Side-chain replacements in a minibinder against a Sphingomonadaceae response regulator

The target was a response regulator from Sphingomonadaceae, or possibly one domain of it: MIIEDSATVRAVIEQIVEQEPHASVVGVAESAESARVLLDTTKPNIITLDLHMPGIGGMAFLSELHGMRRAPVVVVSSATTAGSTDAEEVVKRGAADWFDKHRIIAEAKQFRALLRRTIDKREKALLKGAYI

The starting design was an 82-residue minibinder: SPGMTAEEQVRDALRQFIKAVRDLTALLLSAPAFQVGKVKLSEEGRREVRRQLREQLSLFFILLGRLYRSFRRQVERAIRNA

In silico complex, binder last:
Amino acid sequence: MIIEDSATVRAVIEQIVEQEPHASVVGVAESAESARVLLDTTKPNIITLDLHMPGIGGMAFLSELHGMRRAPVVVVSSATTAGSTDAEEVVKRGAADWFDKHRIIAEAKQFRALLRRTIDKREKALLKGAYI
Amino acid sequence: SPGMTAEEQVRDALRQFIKAVRDLTALLLSAPAFQVGKVKLSEEGRREVRRQLREQLSLFFILLGRLYRSFRRQVERAIRNA
């Protein structure tokens, strides 16, 4: 599931995911309100979240998604860079990982690998009963 | 808005497409390969920059095609419903 208000960033993420043989985009939300509706009607294995959406603060919505425990959340934002305060804060708020959206074209392979590792880690945790 | 004319829908679709192309261009220009031109490069570094530029430009045109097809479908729908 992609939570992003930019048509360009959505198109980039969709293209990268569709290059994966067994992956598909099951939902696209342009706001927190539409994301909540889609979470009830789709069963995503992973969520990508942009912190810079209109309306609700992205950090607050990240905490909400983490509390739902529906799927791991990867933050894709211009505010998240290695060693940044925002990168540390998103992990503290329960993000599974983060990726700098300025690098998403140049590092598309690394982004796909990140999404795959995040899904695999979640699946292994569920099989071991780590979420009781 | 309820009752948007086909002309208004086409104008809106064109504005969205132009914005999306500008956003895609900005995203490409912020990529590390376009930032490397500010430093001296080794032969190995130059080869890596050329490889990254080729890959990024290929992906750019693929994404431009996707945005164009979305725009074209919106225009065709607006005309069909007019």

All structures and effects described here were computed by comparing predicted complexes, and none was measured.

Engineered into the starting binder, S30->E was predicted to tighten binding. In helix 1, S30 had only grazed target H102, whereas the longer, negatively charged glutamate formed a salt bridge with target R103. This pairing probably outweighed the loss of packing between binder L59 and target I105. The mutant became the working design.

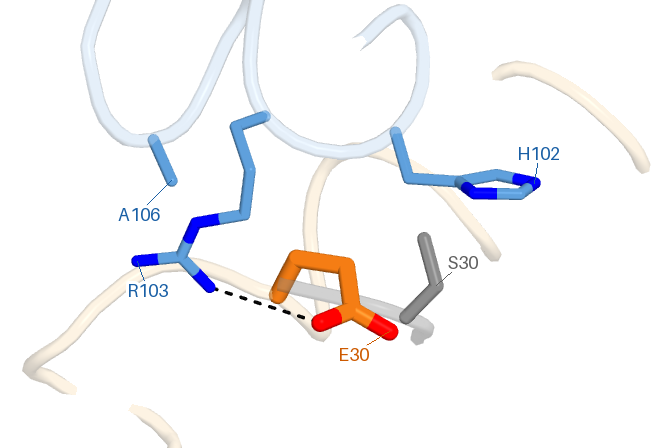
S30->E is shown near target H102, R103 and A106, with the old side chain in gray, the new one in orange and target residues in blue. The close-ups each come from a single predicted structure, whose polar contacts are dashed; the description keeps to bonds found in a majority of the models.

With L24->Y and R66->Q, the next mutant was likely a far poorer binder than the working design. L24 in helix 1 had packed against target T8. R66 in helix 2 had lain against target A11, E14 and Q15, hydrogen bonding to Q15 and forming a salt bridge with E18. Glutamine lacks the charge for that bridge, and tyrosine needs more room than leucine, but no reliable complex emerged to show which mattered.

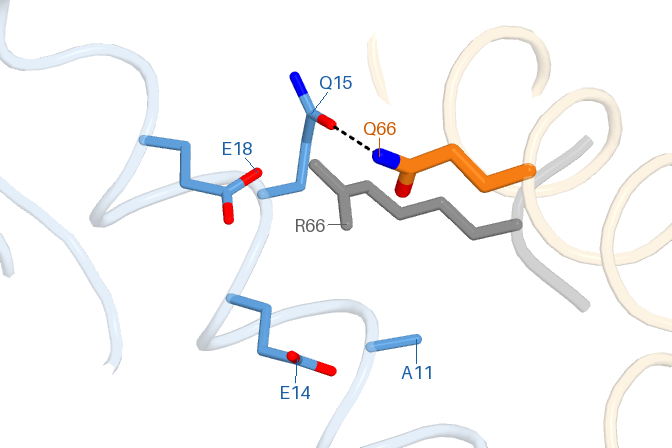
R66->Q is shown with target A11, E14, Q15 and E18.

Two changes were made to helix 2 of the working design, I62->S and L67->F, and the predicted outcome was a decline in binding. I62 had rested on target Q15, and L67 on target A7. Serine offers less packing surface, while a rigid phenyl ring may fit poorly against the target helix. Both explanations remained tentative because the mutant's placement was uncertain.

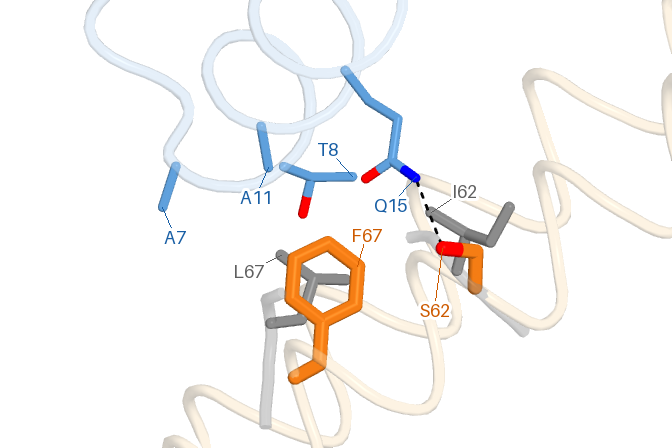
I62->S and L67->F are shown with target A7, T8, A11 and Q15.

The computed effect of D23->S with L67->W, judged against the working design, was a large reduction in binding. Binder D23 had packed against target T8, which a shorter serine might not reach, and tryptophan brought a still larger ring to the position facing target A7. The model could not place this mutant with confidence.

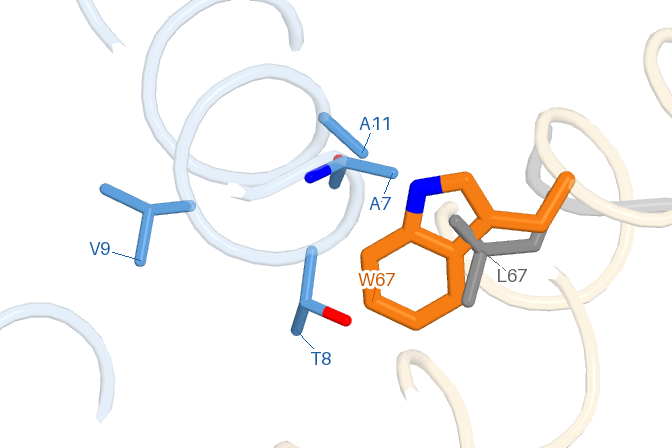
L67->W is shown near target A7, T8, V9 and A11, with the mutant laid onto the working design's pose.

It seemed from the prediction that E30->M and L63->W left affinity much lower. Methionine could not sustain the salt bridge to target R103. Binder L63 had sat against A11, V12 and Q15 on the target helix, where tryptophan may have been too bulky. No dependable pose was obtained, and the two effects could not be separated.

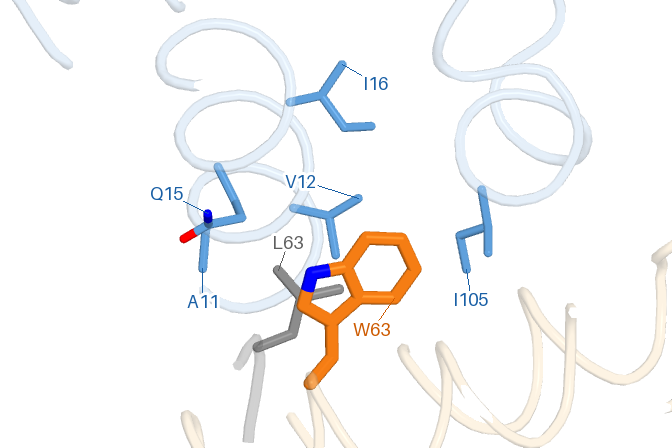
L63->W is shown with target A11, V12, Q15, I16 and I105.

For A20->I with L24->W, predicted affinity fell steeply from that of the working design. Both helix 1 positions had met target T8, A20 through a backbone hydrogen bond and L24 through packing. Such a bond requires a close approach, which larger side chains could obstruct, although the resulting complex was too uncertain to confirm this.

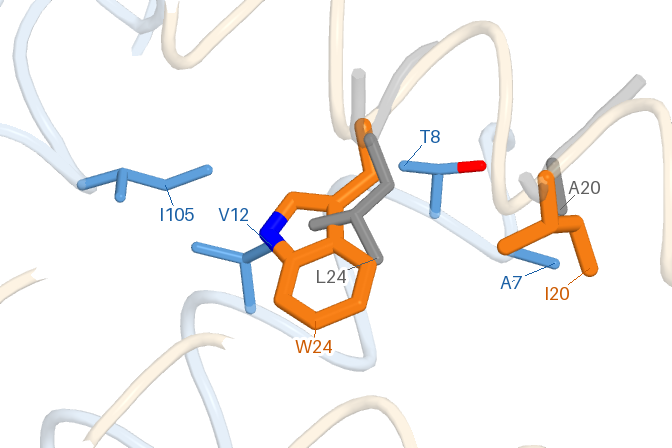
A20->I and L24->W are shown with target A7, T8, V12 and I105.

Introduced together, L24->Y and A31->L were predicted to loosen binding greatly. Binder A31 had made only a glancing contact with target A106, and L24 had packed on target T8. Again no convincing pose formed. The recurrence of a large ring at position 24 made crowding there plausible, without clearing the leucine at 31.

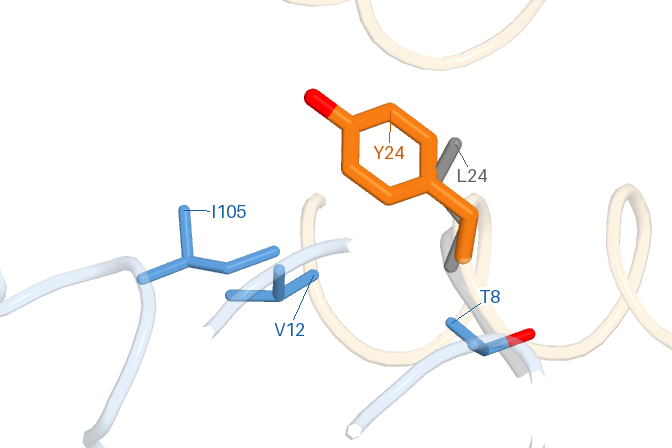
L24->Y is shown with target T8, V12 and I105.

D23->N and L27->I likely made a much poorer binder than the working design. Binder D23 had contacted target T8, and L27 had packed against H102 and I105 in a target loop. Asparagine removes a charge, and isoleucine branches nearer the backbone and favors helices less than leucine. With no trustworthy new pose, the contacts did not explain so large an effect from such conservative replacements.

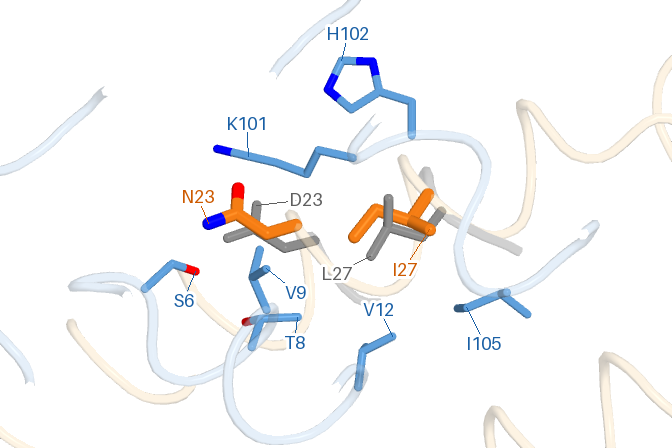
D23->N and L27->I are shown with target S6, T8, V9, V12, K101, H102 and I105.

Helix 2 was next changed by I62->K and L63->A, and the modelled outcome was an improvement in binding. Lysine, whose long side chain is largely hydrocarbon, preserved the packing on target Q15. Alanine gave up leucine's contact with Q15 but still touched target A11 and V12. Elsewhere, binder L27 gained target I104, while binder Q56 packed on target I105 and hydrogen bonded to the backbone of A106. The smaller residue at 63 may have let the binder settle closer, though neither replacement was tested alone. Both entered the working design.

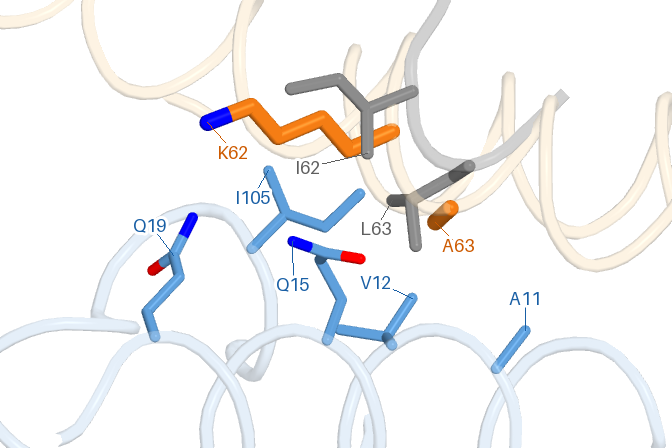
I62->K and L63->A are shown with target A11, V12, Q15, Q19 and I105.

Against this new working design, the predicted effect of L27->F with R66->E was a reduction in binding. Phenylalanine kept leucine's contacts with target H102, I104 and I105 and added T8 and V9. Glutamate at 66, however, retained only the packing on target A11, losing the hydrogen bond to Q15 and the salt bridge to E18 while placing a negative charge near E14. Charge reversal beside these acidic residues was a likely cause, but the ring could also have contributed.

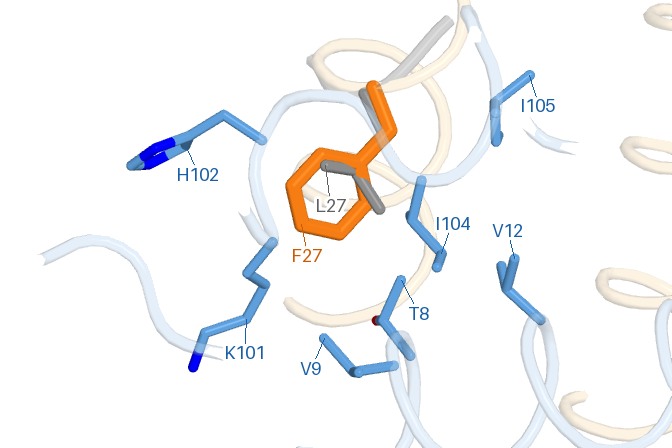
L27->F is shown with target T8, V9, V12, K101, H102, I104 and I105.

L24->Y combined with L67->Y appeared to leave computed affinity far lower. The binder's leucines had packed on the target helix, L24 against T8 and L67 against A7 and A11. The tyrosine mutant had no well-defined pose, consistent with the idea that these small target residues bring the helices too close to admit aromatic rings.

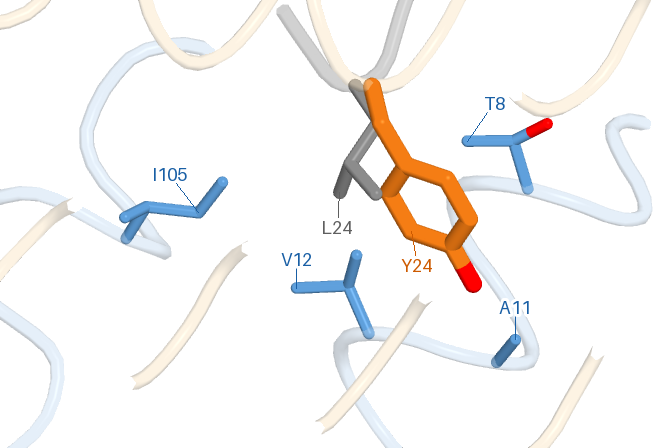
L24->Y is shown with target T8, A11, V12 and I105.

For L59->A with R66->P, the prediction was a sharp decline in affinity, and the binding mode was unresolved. Binder L59 had spanned target Q15, I16 and I105, a surface that alanine could hardly cover. Proline removed arginine's capacity to bond with target Q15 and E18 and, lacking a backbone amide hydrogen, may also have distorted helix 2.

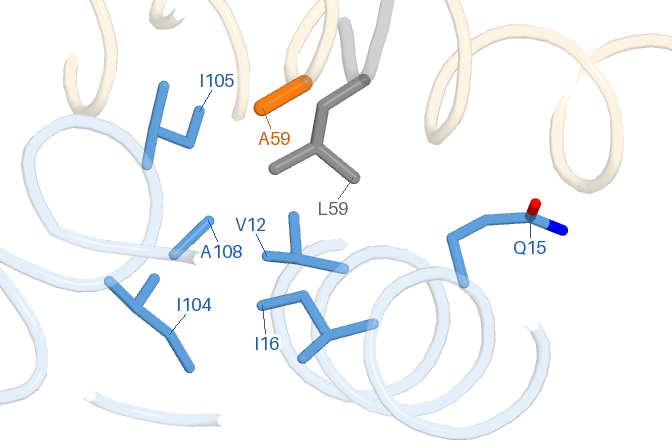
L59->A is shown with target V12, Q15, I16, I104, I105 and A108.

Built into the working design, P32->I and F34->S were predicted to strengthen binding. P32 had brushed target R103 and A106, while isoleucine made no lasting contact. F34 had had no stable partner on the target, but serine's hydroxyl hydrogen bonded to R103. Binder A31 gained packing on target I105, and binder L59 on target V12. In exchange, binder L28 left I105, and binder E30 lost a backbone hydrogen bond with R103 but kept its salt bridge. The new serine bond, a more regular helix 1 without proline, or both could account for the gain. Both replacements were carried forward.

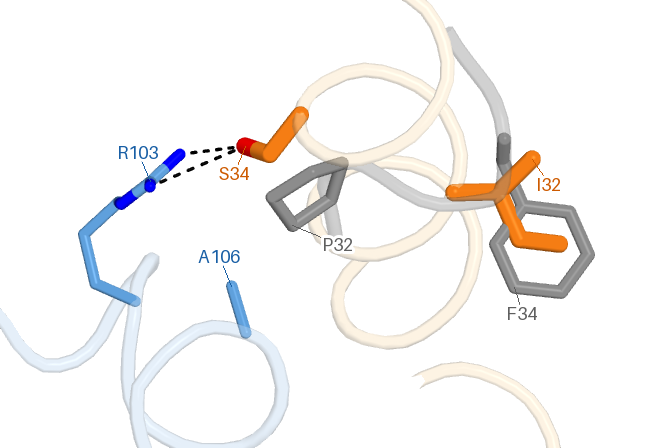
P32->I and F34->S are shown with target R103 and A106, with the old binder laid onto the new pose.

The R51->S mutant was likely on par with the working design. R51 in helix 2 had placed a positive charge near target K109, and serine made no persistent contact. Any repulsion was presumably weak, since removing it brought no clear benefit, and R51 was retained.

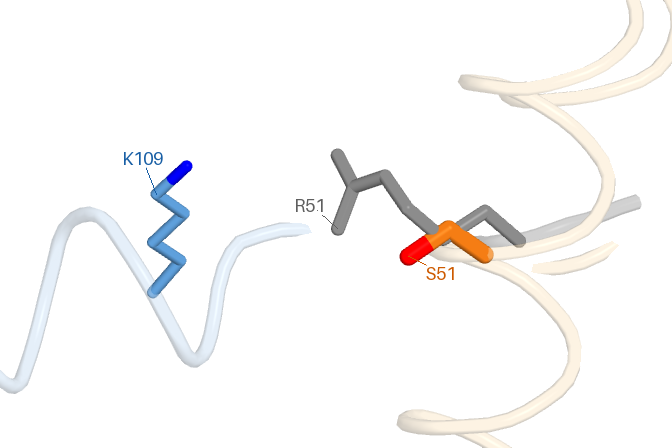
R51->S is shown with target K109.

Helix 1 then received L27->W and S34->I, and the predicted result was a decline in binding. Tryptophan kept the packing on target I104 and I105, reached T8, V9 and V12, and hydrogen bonded to the backbone of H102. Isoleucine packed on target R103 and A106 in place of serine's hydrogen bond, and binder Q35 bonded to the backbone of A106. However, binder E30 lost its salt bridge with R103, and binder L59 its contact with V12. The added packing apparently did not repay these losses.

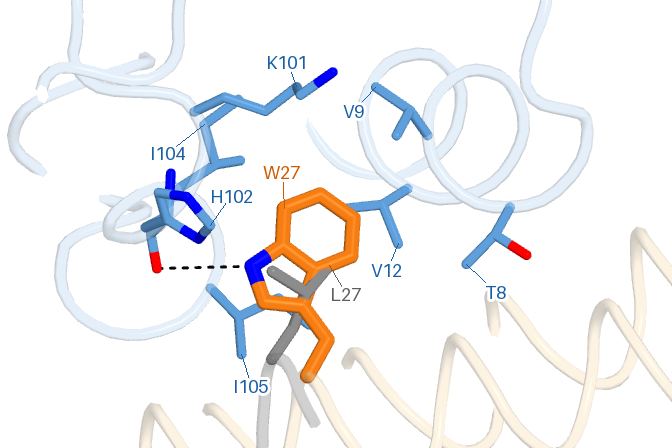
L27->W is shown with target T8, V9, V12, K101, H102, I104 and I105.

The computed effect of A63->Q on binding, relative to the working design, was a large reduction. Alanine had fitted against target A11 and V12, and with glutamine no credible complex was found. This single replacement suggested that the site had little tolerance for a longer, polar side chain, in keeping with the earlier alanine and tryptophan mutants.

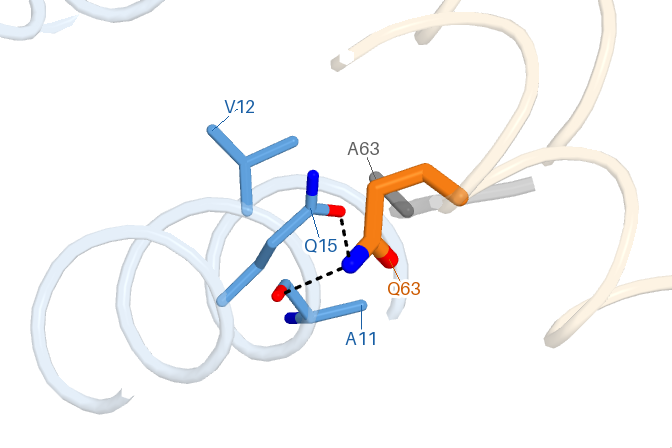
A63->Q is shown with target A11, V12 and Q15.

The best design carried S30->E, P32->I, F34->S, I62->K and L63->A. It had a confidently modelled interface and was predicted to bind far better than the starting design.

Its sequence was: SPGMTAEEQVRDALRQFIKAVRDLTALLLEAIASQVGKVKLSEEGRREVRRQLREQLSLFFKALGRLYRSFRRQVERAIRNA

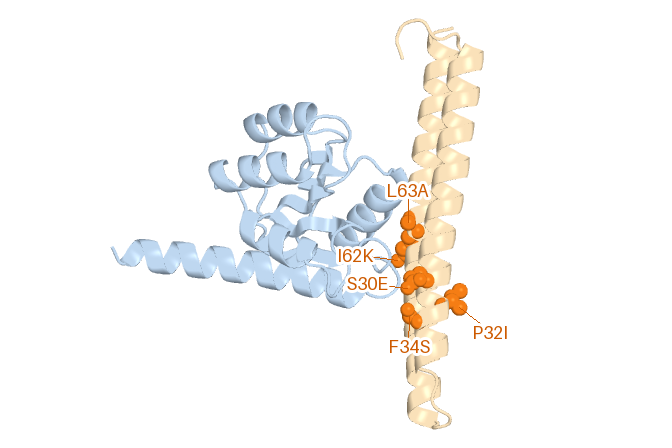
The whole final complex is shown with the target in pale blue, the binder in pale orange and the side chains that differ from the start as orange spheres.

The predictions favored a binder fitting closely against the target helix from A7 to E18 and the target loop from H102 to A106. Against the helix, they favored small residues at binder positions 20 and 63, D23 beside target T8, leucines at 24 and 67, a long side chain such as lysine at 62, and arginine at 66 for target Q15 and E18. Against the loop, they favored leucines at 27 and 59 for hydrophobic packing around target I105, supported by binder A31 and Q56, with glutamate at 30 and serine at 34 as polar partners for target R103.

Mutants were predicted to fare worse with aromatic rings at binder positions 24, 27, 63 or 67, glutamine at 63, or the loss of R66 or of the polar bonds to target R103. Apart from A63->Q, these warnings came from paired replacements, so each is provisional. Overall, the predictions favored complementary charges and compact packing over added bulk.